Nanobody edits against an Alteromonadaceae histidine phosphatase family protein

The target was a histidine phosphatase family protein from Alteromonadaceae.

Target sequence: MGRLFHETNDIYSNCIFFSSALKAQEITTDSMIKMLQQGGYILYVRHGATDHSQADSDLSDLRDCSKQRNLSAQGIVESRKLGEAIRKYNIKVAKVLSSPYCRCVDTATYAFEKVEIDSQLRATFNENAKQTSQLVEYLSAKLKERPPTGSNIVLVAHTANLREVTKVWPKPEGVVHIFKPTGDAYRHIGRITPNQWQQYLEQDKK

Starting nanobody, numbered sequentially along the chain: QVQLQESGGGLVQAGGSLRLSCAASGNISSYYFMGWYRQAPGKEREFVAAILGSGYTDYADSVKGRFTISRDNAKNTVYLQMNSLKPEDTAVYYCASRGRTYWGQGTQVTVSS

Predicted structure:
């Protein structure tokens, strides 16, 4: 396994990497699902669709969901369908970490098992500069963490955290962004939207 | 960390009603998703109903209109009121918390025709 990298030419990654990095072809949903079935990826899930008539009126106790913007009915259905797809396609998940915001916790619990609350995944938009730096460093480290063999790690969190770390803007709500740890770094593989999960599930129901 | 105990199952005639209870250790009912699942012999465990920290209630299509989930935060207890029971509702009913992470022991519901 490590021997393959040693057989790479001395010009190994620089020339080939720069040539192939000109514009990577977007990977199909089917290919990404096959990759997830093999494991080794970090799945960054932006919380499901929310009721935008609600607002975060008081974030001093994140366990009080009545003071937060919560999932809409659409977001709940989409989170259940994500979970259905994960199980149907036998995508192994070794660890699920969720932001403590209620919309993230609800997304995670509808979609996944063994959900753990991780305060270091909380939204950056309500934090000072020092706290934001700490959250950004934390997420950067999580995107580099190698999952157990044959499995994946799931992080359920917010738009701003991923944008700050990777410059990837996760859209729409409920989107799954897929990253591959590569030692001291990570590579962005692609994304799967709620509509794409639903289409893939429906295509397979014949 | 979390312990769940179901009660209220039993034998009932079709058309009848039962009320299941799930007592939880700790203060989990106001923050975490609490739900009911059921498993009939030879089948996979299936979703029945959930109540979210927001108060939103969610139901499987097969029970919508007949079952009602509710929560009593003072007692750390979640209830499933089951009305208009049918033989196909026969199953072991499980309480679950934090998604599918913590499970109770289950309570048998048998609906005779």
């Amino acid at each position: 396994m490590g021997r393959l990298f040693h057989e790479t030419n001395d010009i190994y990654s620089n020339c080939i990497f720069f040539s192939s990095a000109l514009k990577a072809q977007e990977i199909t949903t089917d290919s990404m699902i096959k990759m997830l079935q093999q494991g080794g990826y970090i799945l960054y899930v932006r919380h499901g669709a929310t009721d935008h008539s609600q607002a975060d009126s008081d974030l001093s106790d994140l366990r009080d969901c009545s003071k937060q913007r919560n999932l809409s009915a659409q977001g709940i259905v989409e989170s259940r369908k994500l979970g259905e797809a994960i199980r149907k396609y036998n995508i192994k998940v070794a660890k699920v970490l969720s932001s403590p915001y209620c919309r993230c916790v609800d997304t995670a619990t509808y979609a996944f098992e063994k959900v753990e609350i991780d305060s270091q995944l909380r939204a950056t938009f309500n934090e000072n500069a020092k706290q934001t730096s700490q959250l950004v460093e934390y997420l950067s480290a999580k995107l580099k963490e190698r999952p157990p063999t044959g499995s994946n790690i799931v992080l359920v969190a917010h738009t701003a955290n991923l944008r700050e770390v990777t410059k990837v803007w996760p859209k729409p709500e409920g989107v799954v962004h897929i990253f591959k740890p590569t030692g001291d770094a990570y590579r962005h593989i692609g994304r799967i939207t709620p509509n794409q999960w639903q289409q893939y599930l429906e295509q397979d129901k014949k | 960390q979390v312990q769940l105990q179901e009660s209220g199952g039993g034998l009932v005639q079709a058309g009848g009603s039962l009320r299941l209870s799930c007592a939880a250790s700790g203060n989990i009912s106001s923050y975490y998703f609490m739900g009911w699942y059921r498993q009939a012999p030879g089948k996979e465990r299936e979703f029945v109903a959930a109540i979210l920290g927001s108060g939103y209630t969610d139901y499987a299509d097969s029970v919508k209109g007949r079952f009602t989930i509710s929560r009593d935060n003072a007692k750390n207890t979640v209830y499933l009121q089951m009305n208009s029971l049918k033989p196909e509702d026969t199953a072991v009913y499980y309480c679950a918390s934090r998604g599918r992470t913590y499970w109770g022991q289950g309570t048998q519901v048998t609906v005779s025709s």

All structures and changes in binding described here were predicted, and none was measured.

The first candidate, D58Y+R100P, was predicted to be severely damaging relative to the starting design, and no reliable complex emerged. In CDR2, D58 had formed a salt bridge with target R80 and a hydrogen bond with target Y110. In CDR3, R100 had paired with target E113, while lying near the like charge of target R87. Each edit removed a charged partner, and proline also restricts the backbone, so either could have been responsible. The starting design remained the reference.

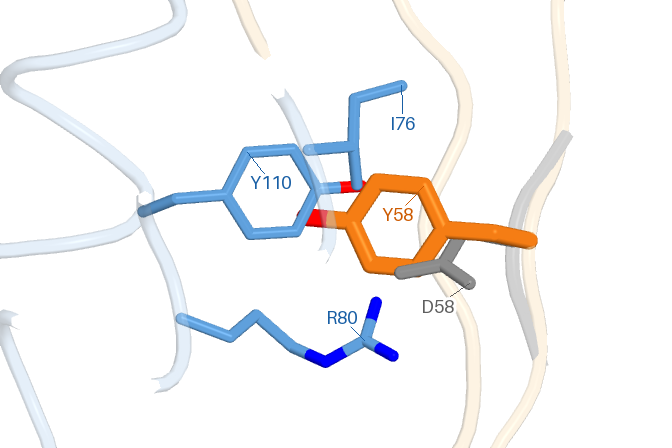
D58Y overlaid on the earlier pose, with the old side chain in gray, the new one in orange and target I76, R80 and Y110 in blue. These views use one predicted model apiece and draw its polar contacts as dashes; some don't hold up in repeat predictions, and the text doesn't count them.

With Y31Q, predicted affinity decreased sharply, and the nanobody could not be placed with confidence. Y31, in CDR1, had rested against target R63 and C102 and hydrogen bonded to the backbone of target P100. Glutamine can form hydrogen bonds but has no aromatic ring, which may have mattered for the contact or for the shape of the loop.

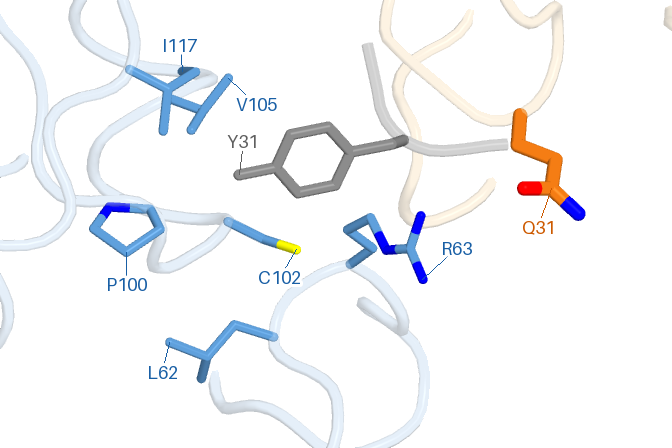
Y31Q overlaid on the earlier pose, near target R63, P100 and C102.

Computed binding went up with Y56M. The CDR2 tyrosine had touched target I76, whereas methionine reached both I76 and A73 on the same helix. Binder D58 also gained contact with I76, and binder R100 with target R87. A flexible, nonpolar side chain probably fitted this hydrophobic patch better than a rigid ring. The candidate became the reference, and M56 was carried forward.

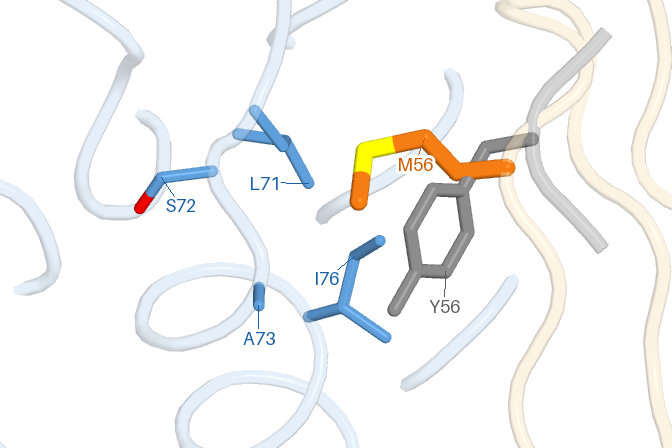
Y56M beside target L71, S72, A73 and I76.

D58S was predicted to be highly damaging, leaving the binding mode unresolved. The aspartate had lain against target I76 and Y110, with its salt bridge to R80 and hydrogen bond to Y110. Serine is shorter and neutral, so this single edit suggested that the carboxylate was an anchor that a hydroxyl could not replace.

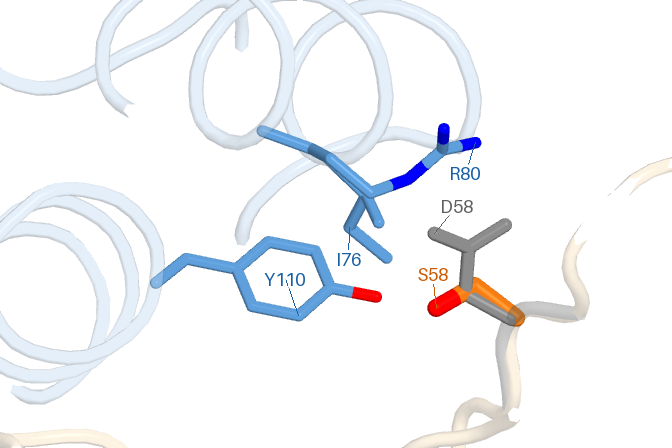
D58S overlaid on the earlier pose, with target I76, R80 and Y110.

Predicted affinity increased with Y31F+R100H. Y31 had contacted target R63, C102, V105 and the P100 backbone, but F31 made no lasting contact. At binder position 100, histidine gave up the salt bridge to target E113 and the uneasy proximity to R87. It lay against target T109 and E113 and hydrogen bonded to the backbone of F112 and E113. Binder G99 gained a backbone hydrogen bond to T109, F33 gained contact with T109, and R98 with target V105. Binder Y32 lost V105, and T101 lost a hydrogen bond to the target K114 backbone. Better seating of CDR3 was a plausible explanation, although neither edit was tested alone. Both were carried into the new reference.

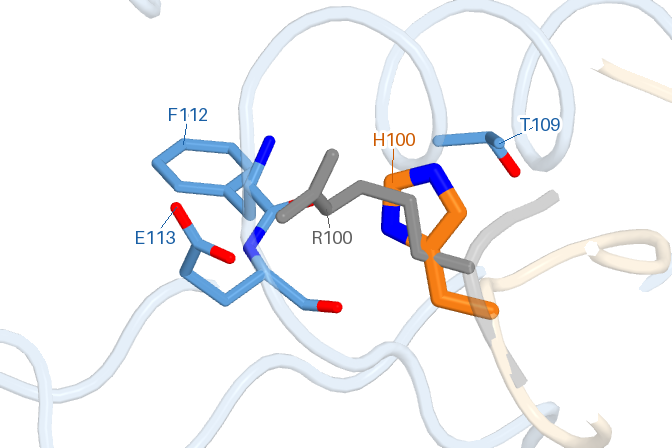
R100H with target T109, F112 and E113, the old binder overlaid on the new pose.

For G53F+M56T, computed binding went down steeply. In CDR2, G53 had only grazed target C65, and phenylalanine now contacted C65 and S66. M56 had lain against target S72 and I76 in this reference, and threonine met A73 and I76. Binder A50 gained target Y110, but S54 lost target N70, and G99 lost its backbone hydrogen bond to target V115. The added ring or the shorter residue at 56 may have shifted the nanobody enough to disturb CDR3.

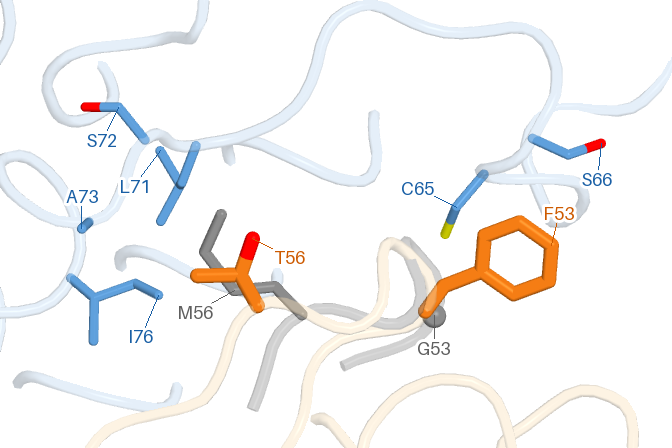
G53F+M56T with target C65, S66, S72, A73 and I76.

L52H caused a large decrease in predicted affinity and gave no dependable model of the complex. This CDR2 leucine had sat against target I76, D106 and Y110, spanning two helices. A polar, flat imidazole was probably a poor substitute for a branched hydrocarbon next to the isoleucine and the tyrosine ring.

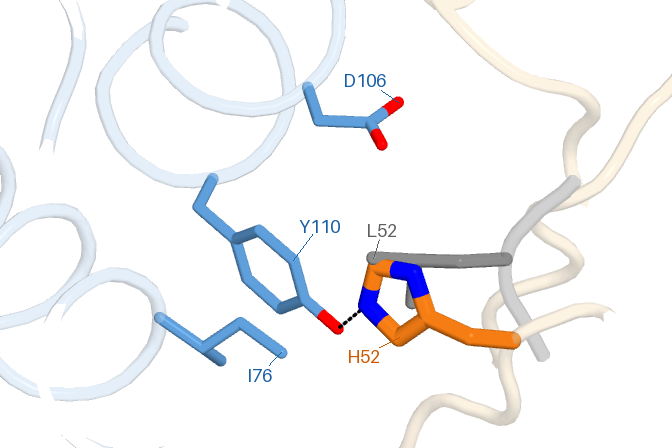
L52H with target I76, D106 and Y110.

The pair S54G+D58S was predicted to be very damaging, with the pose left uncertain. S54, in CDR2, had touched target N70, and glycine removed that side chain. D58S had already been enough to disrupt the modelled complex in an earlier reference, so little could be learned about S54G, except that it did not compensate.

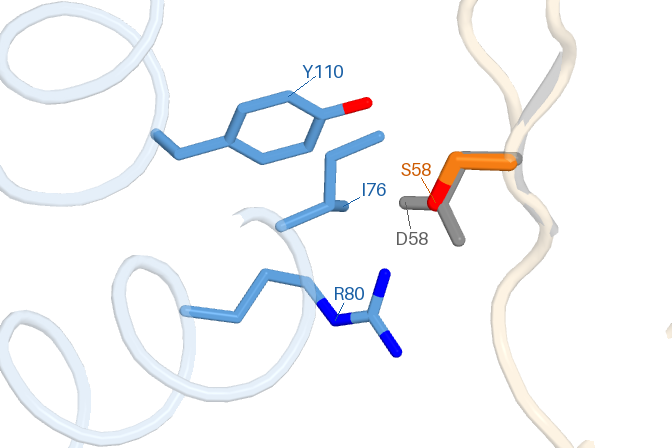
D58S overlaid on the earlier pose, beside target I76, R80 and Y110.

Computed binding dropped heavily with D58G, and no convincing placement was found. Glycine left no side chain to pair with target R80, hydrogen bond to Y110 or cover I76. As with serine, loss of the carboxylate was the likely cause.

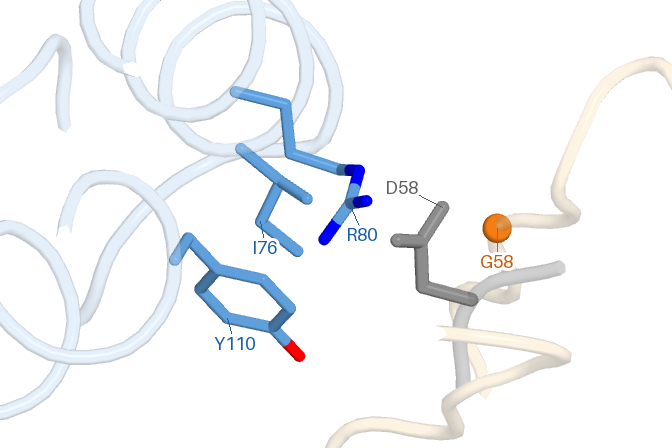
D58G with target I76, R80 and Y110.

G99R was predicted to be strongly damaging, and the complex could not be modelled reliably. G99, in CDR3, had used its backbone to hydrogen bond with target T109 and with the backbone of V115. Such bonds require a close approach, which a long side chain may have obstructed.

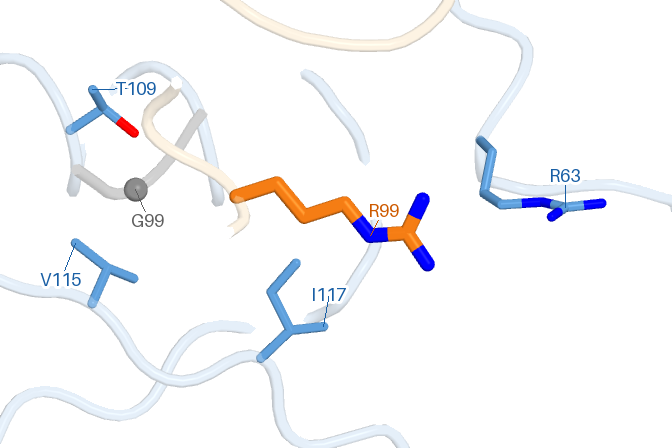
G99R overlaid on the earlier pose, near target R63, T109, V115 and I117.

With F33P+D58E, predicted affinity decreased greatly, and no trustworthy pose remained. F33, in CDR1, had covered target T109 and Y110, and proline removed both its aromatic ring and its backbone NH. Glutamate kept the negative charge suited to target R80 but added a methylene. Since the edits came together, whether glutamate alone could serve at 58 stayed open.

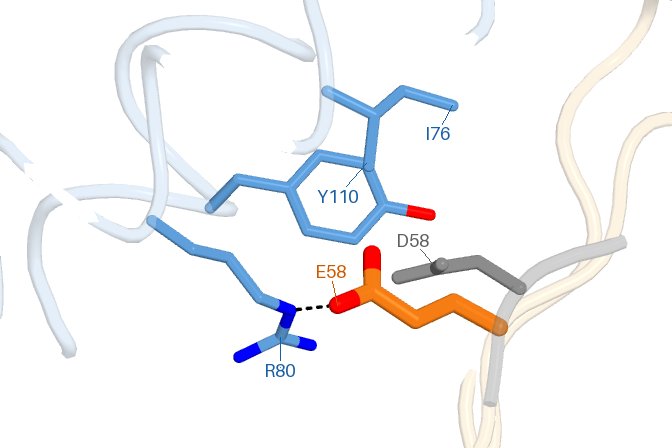
D58E with target I76, R80 and Y110.

R98S was predicted to be tolerated, with essentially no change in binding. The CDR3 arginine had hydrogen bonded to the backbone of target P100 and leaned on V105, whereas serine only brushed target V105 and T109. Framework residue F47 also lost contact with target R80. These interactions therefore seemed dispensable, but the edit brought no gain and the reference kept R98.

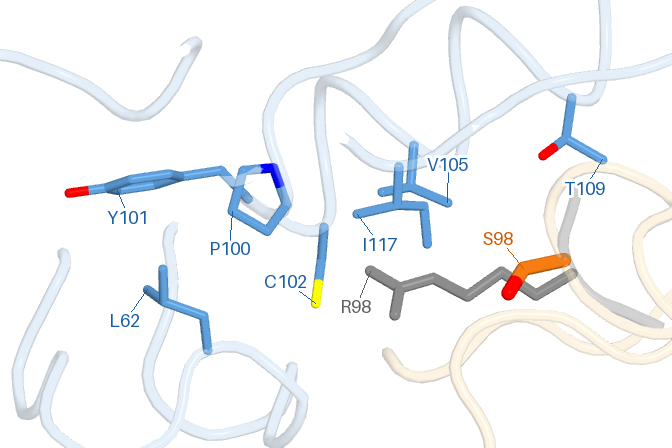
R98S near target P100, V105 and T109.

Computed binding went down by a wide margin with D58R, which yielded no credible binding mode. The edit put a long, positive side chain where aspartate had paired with target R80. It probably replaced attraction with repulsion and disturbed the hydrogen bond to target Y110 as well.

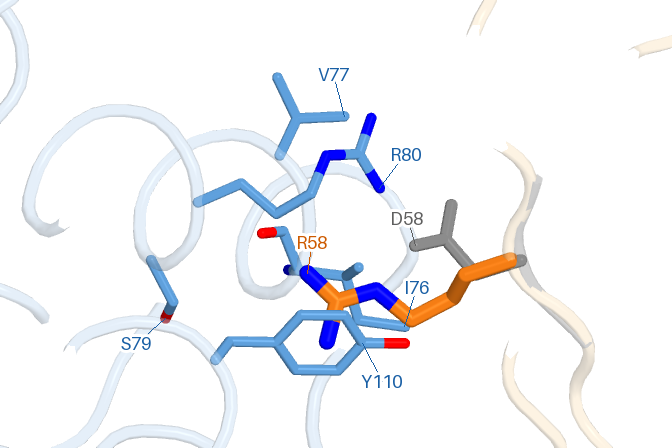
D58R overlaid on the earlier pose, with target I76, R80 and Y110.

R98K decreased predicted affinity. Lysine kept the charge but lost arginine's contacts with target P100 and V105, making only marginal contact with V115. Binder F47 again lost target R80. Serine had given up much the same interactions without a penalty, so the contacts did not explain the difference.

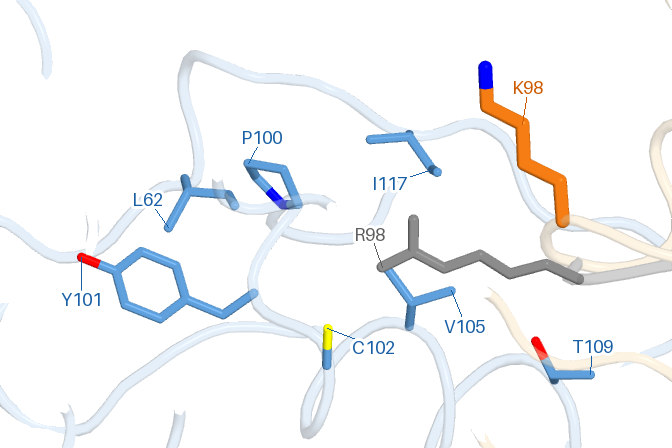
R98K near target P100, V105 and T109.

L52Q was predicted to be markedly damaging. Glutamine hydrogen bonded to target Y110 but lost leucine's packing against I76, D106 and Y110. Binder D58 lost both its contact and its hydrogen bond with Y110, and S54 lost target N70. New interactions of binder R45 with target E113 (a salt bridge), A50 with Y110 and R98 with C102 did not make up for this. Together with L52H, the result suggested that this site needed a nonpolar residue, perhaps partly to keep D58 in position.

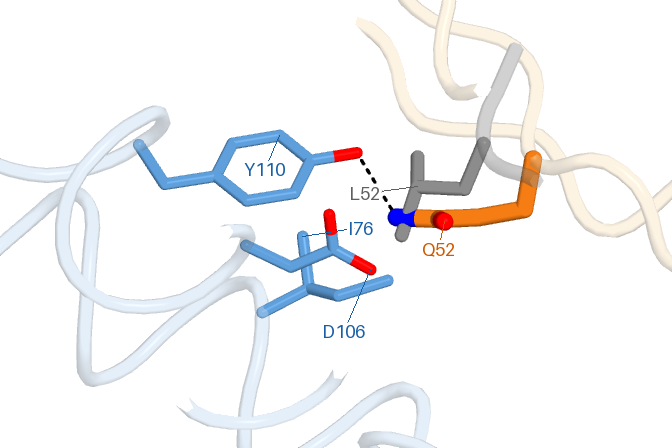
L52Q with target I76, D106 and Y110.

A large fall in computed binding followed S54Q+Y59K. Serine had rested on target N70, while the longer glutamine only skimmed N70 and C65. At binder position 59, lysine was as peripheral to target R80 as tyrosine had been. Binder S29 gained target R63, and R98 gained C102. A looser fit at N70 or added positive charge near R80 may have contributed, but these modest changes did not clearly account for the size of the loss.

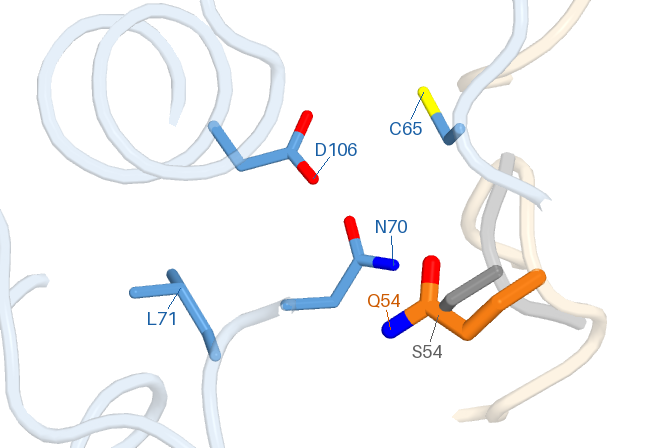
S54Q with target C65, N70, L71 and D106.

Predicted affinity decreased substantially with G99F. The ring contacted target V105, T109, V115 and I117, and the backbone hydrogen bond to T109 survived, but the one to V115 was lost. Although the mostly nonpolar surroundings suited phenylalanine chemically, its bulk probably held CDR3 away from the target backbone, in line with G99R.

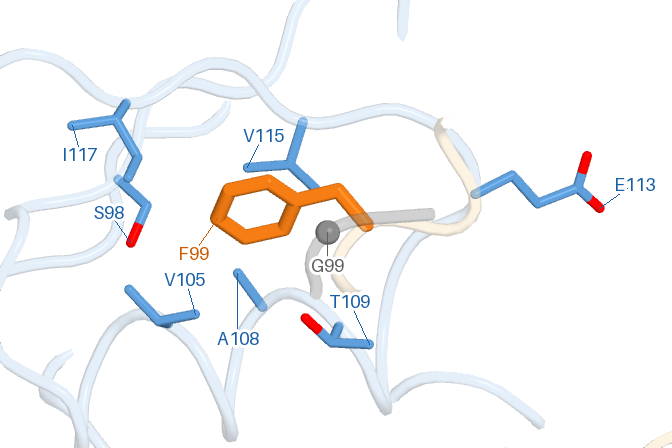
G99F among target V105, T109, V115 and I117.

D58I+G99Y was predicted to be severely damaging and produced no well-defined complex. Isoleucine could supply neither the salt bridge to target R80 nor the hydrogen bond to Y110, and tyrosine added bulk where glycine had approached target T109 and V115. Single edits at both positions had been damaging in the predictions, so either could have sufficed.

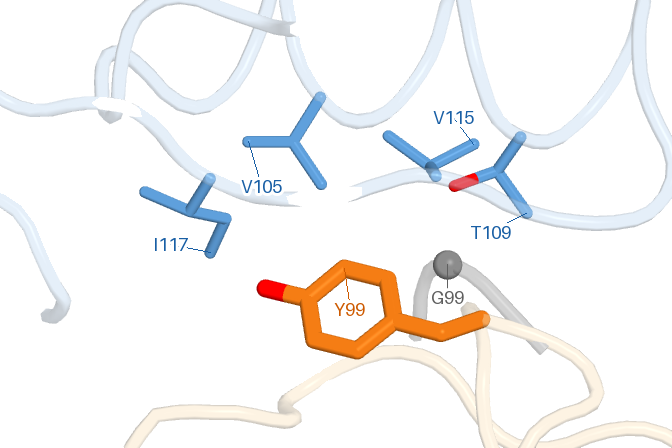
G99Y with target V105, T109, V115 and I117.

The best design overall was the reference carrying Y31F+Y56M+R100H. Its predicted affinity was far above that of the starting design, and its interface was modelled with confidence.

Final sequence: QVQLQESGGGLVQAGGSLRLSCAASGNISSFYFMGWYRQAPGKEREFVAAILGSGMTDYADSVKGRFTISRDNAKNTVYLQMNSLKPEDTAVYYCASRGHTYWGQGTQVTVSS

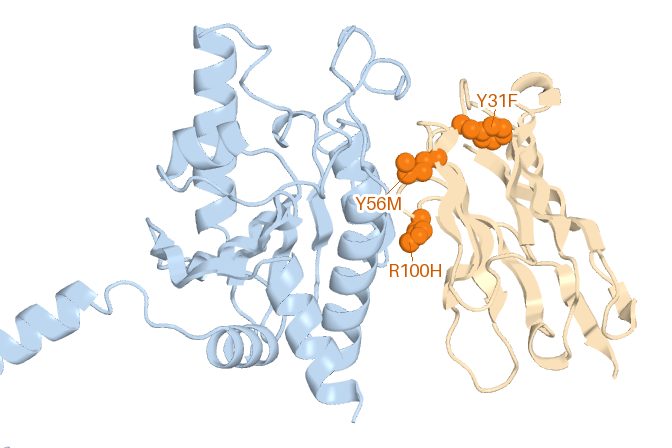
The whole final complex, with the target in pale blue, the binder in pale orange and the side chains that differ from the start as orange spheres.

Against this target, the predictions favored a binder that covered the helical surface around I76, R80, T109 and Y110 with nonpolar side chains and a well-placed negative charge. Aspartate at binder position 58 served target R80 and Y110, and small neutral or positive replacements were strongly disfavored. Leucine at 52 was preferred to polar residues, and methionine at 56 to tyrosine beside target I76. Binder F33 and F47 added aromatic contacts around Y110, and S54 met target N70, although none of these was tested alone.

Along the target loop from F112 to V115, the predictions favored backbone hydrogen bonds, with glycine at binder position 99 and histidine at 100. The histidine was introduced together with F31, which kept an aromatic ring at a position where glutamine was disfavored. Position 98 accepted arginine or serine, with lysine less favorable. The main things to avoid were loss of the charge at 58, polarity at 52 and bulk at 99, even where an edit created new contacts.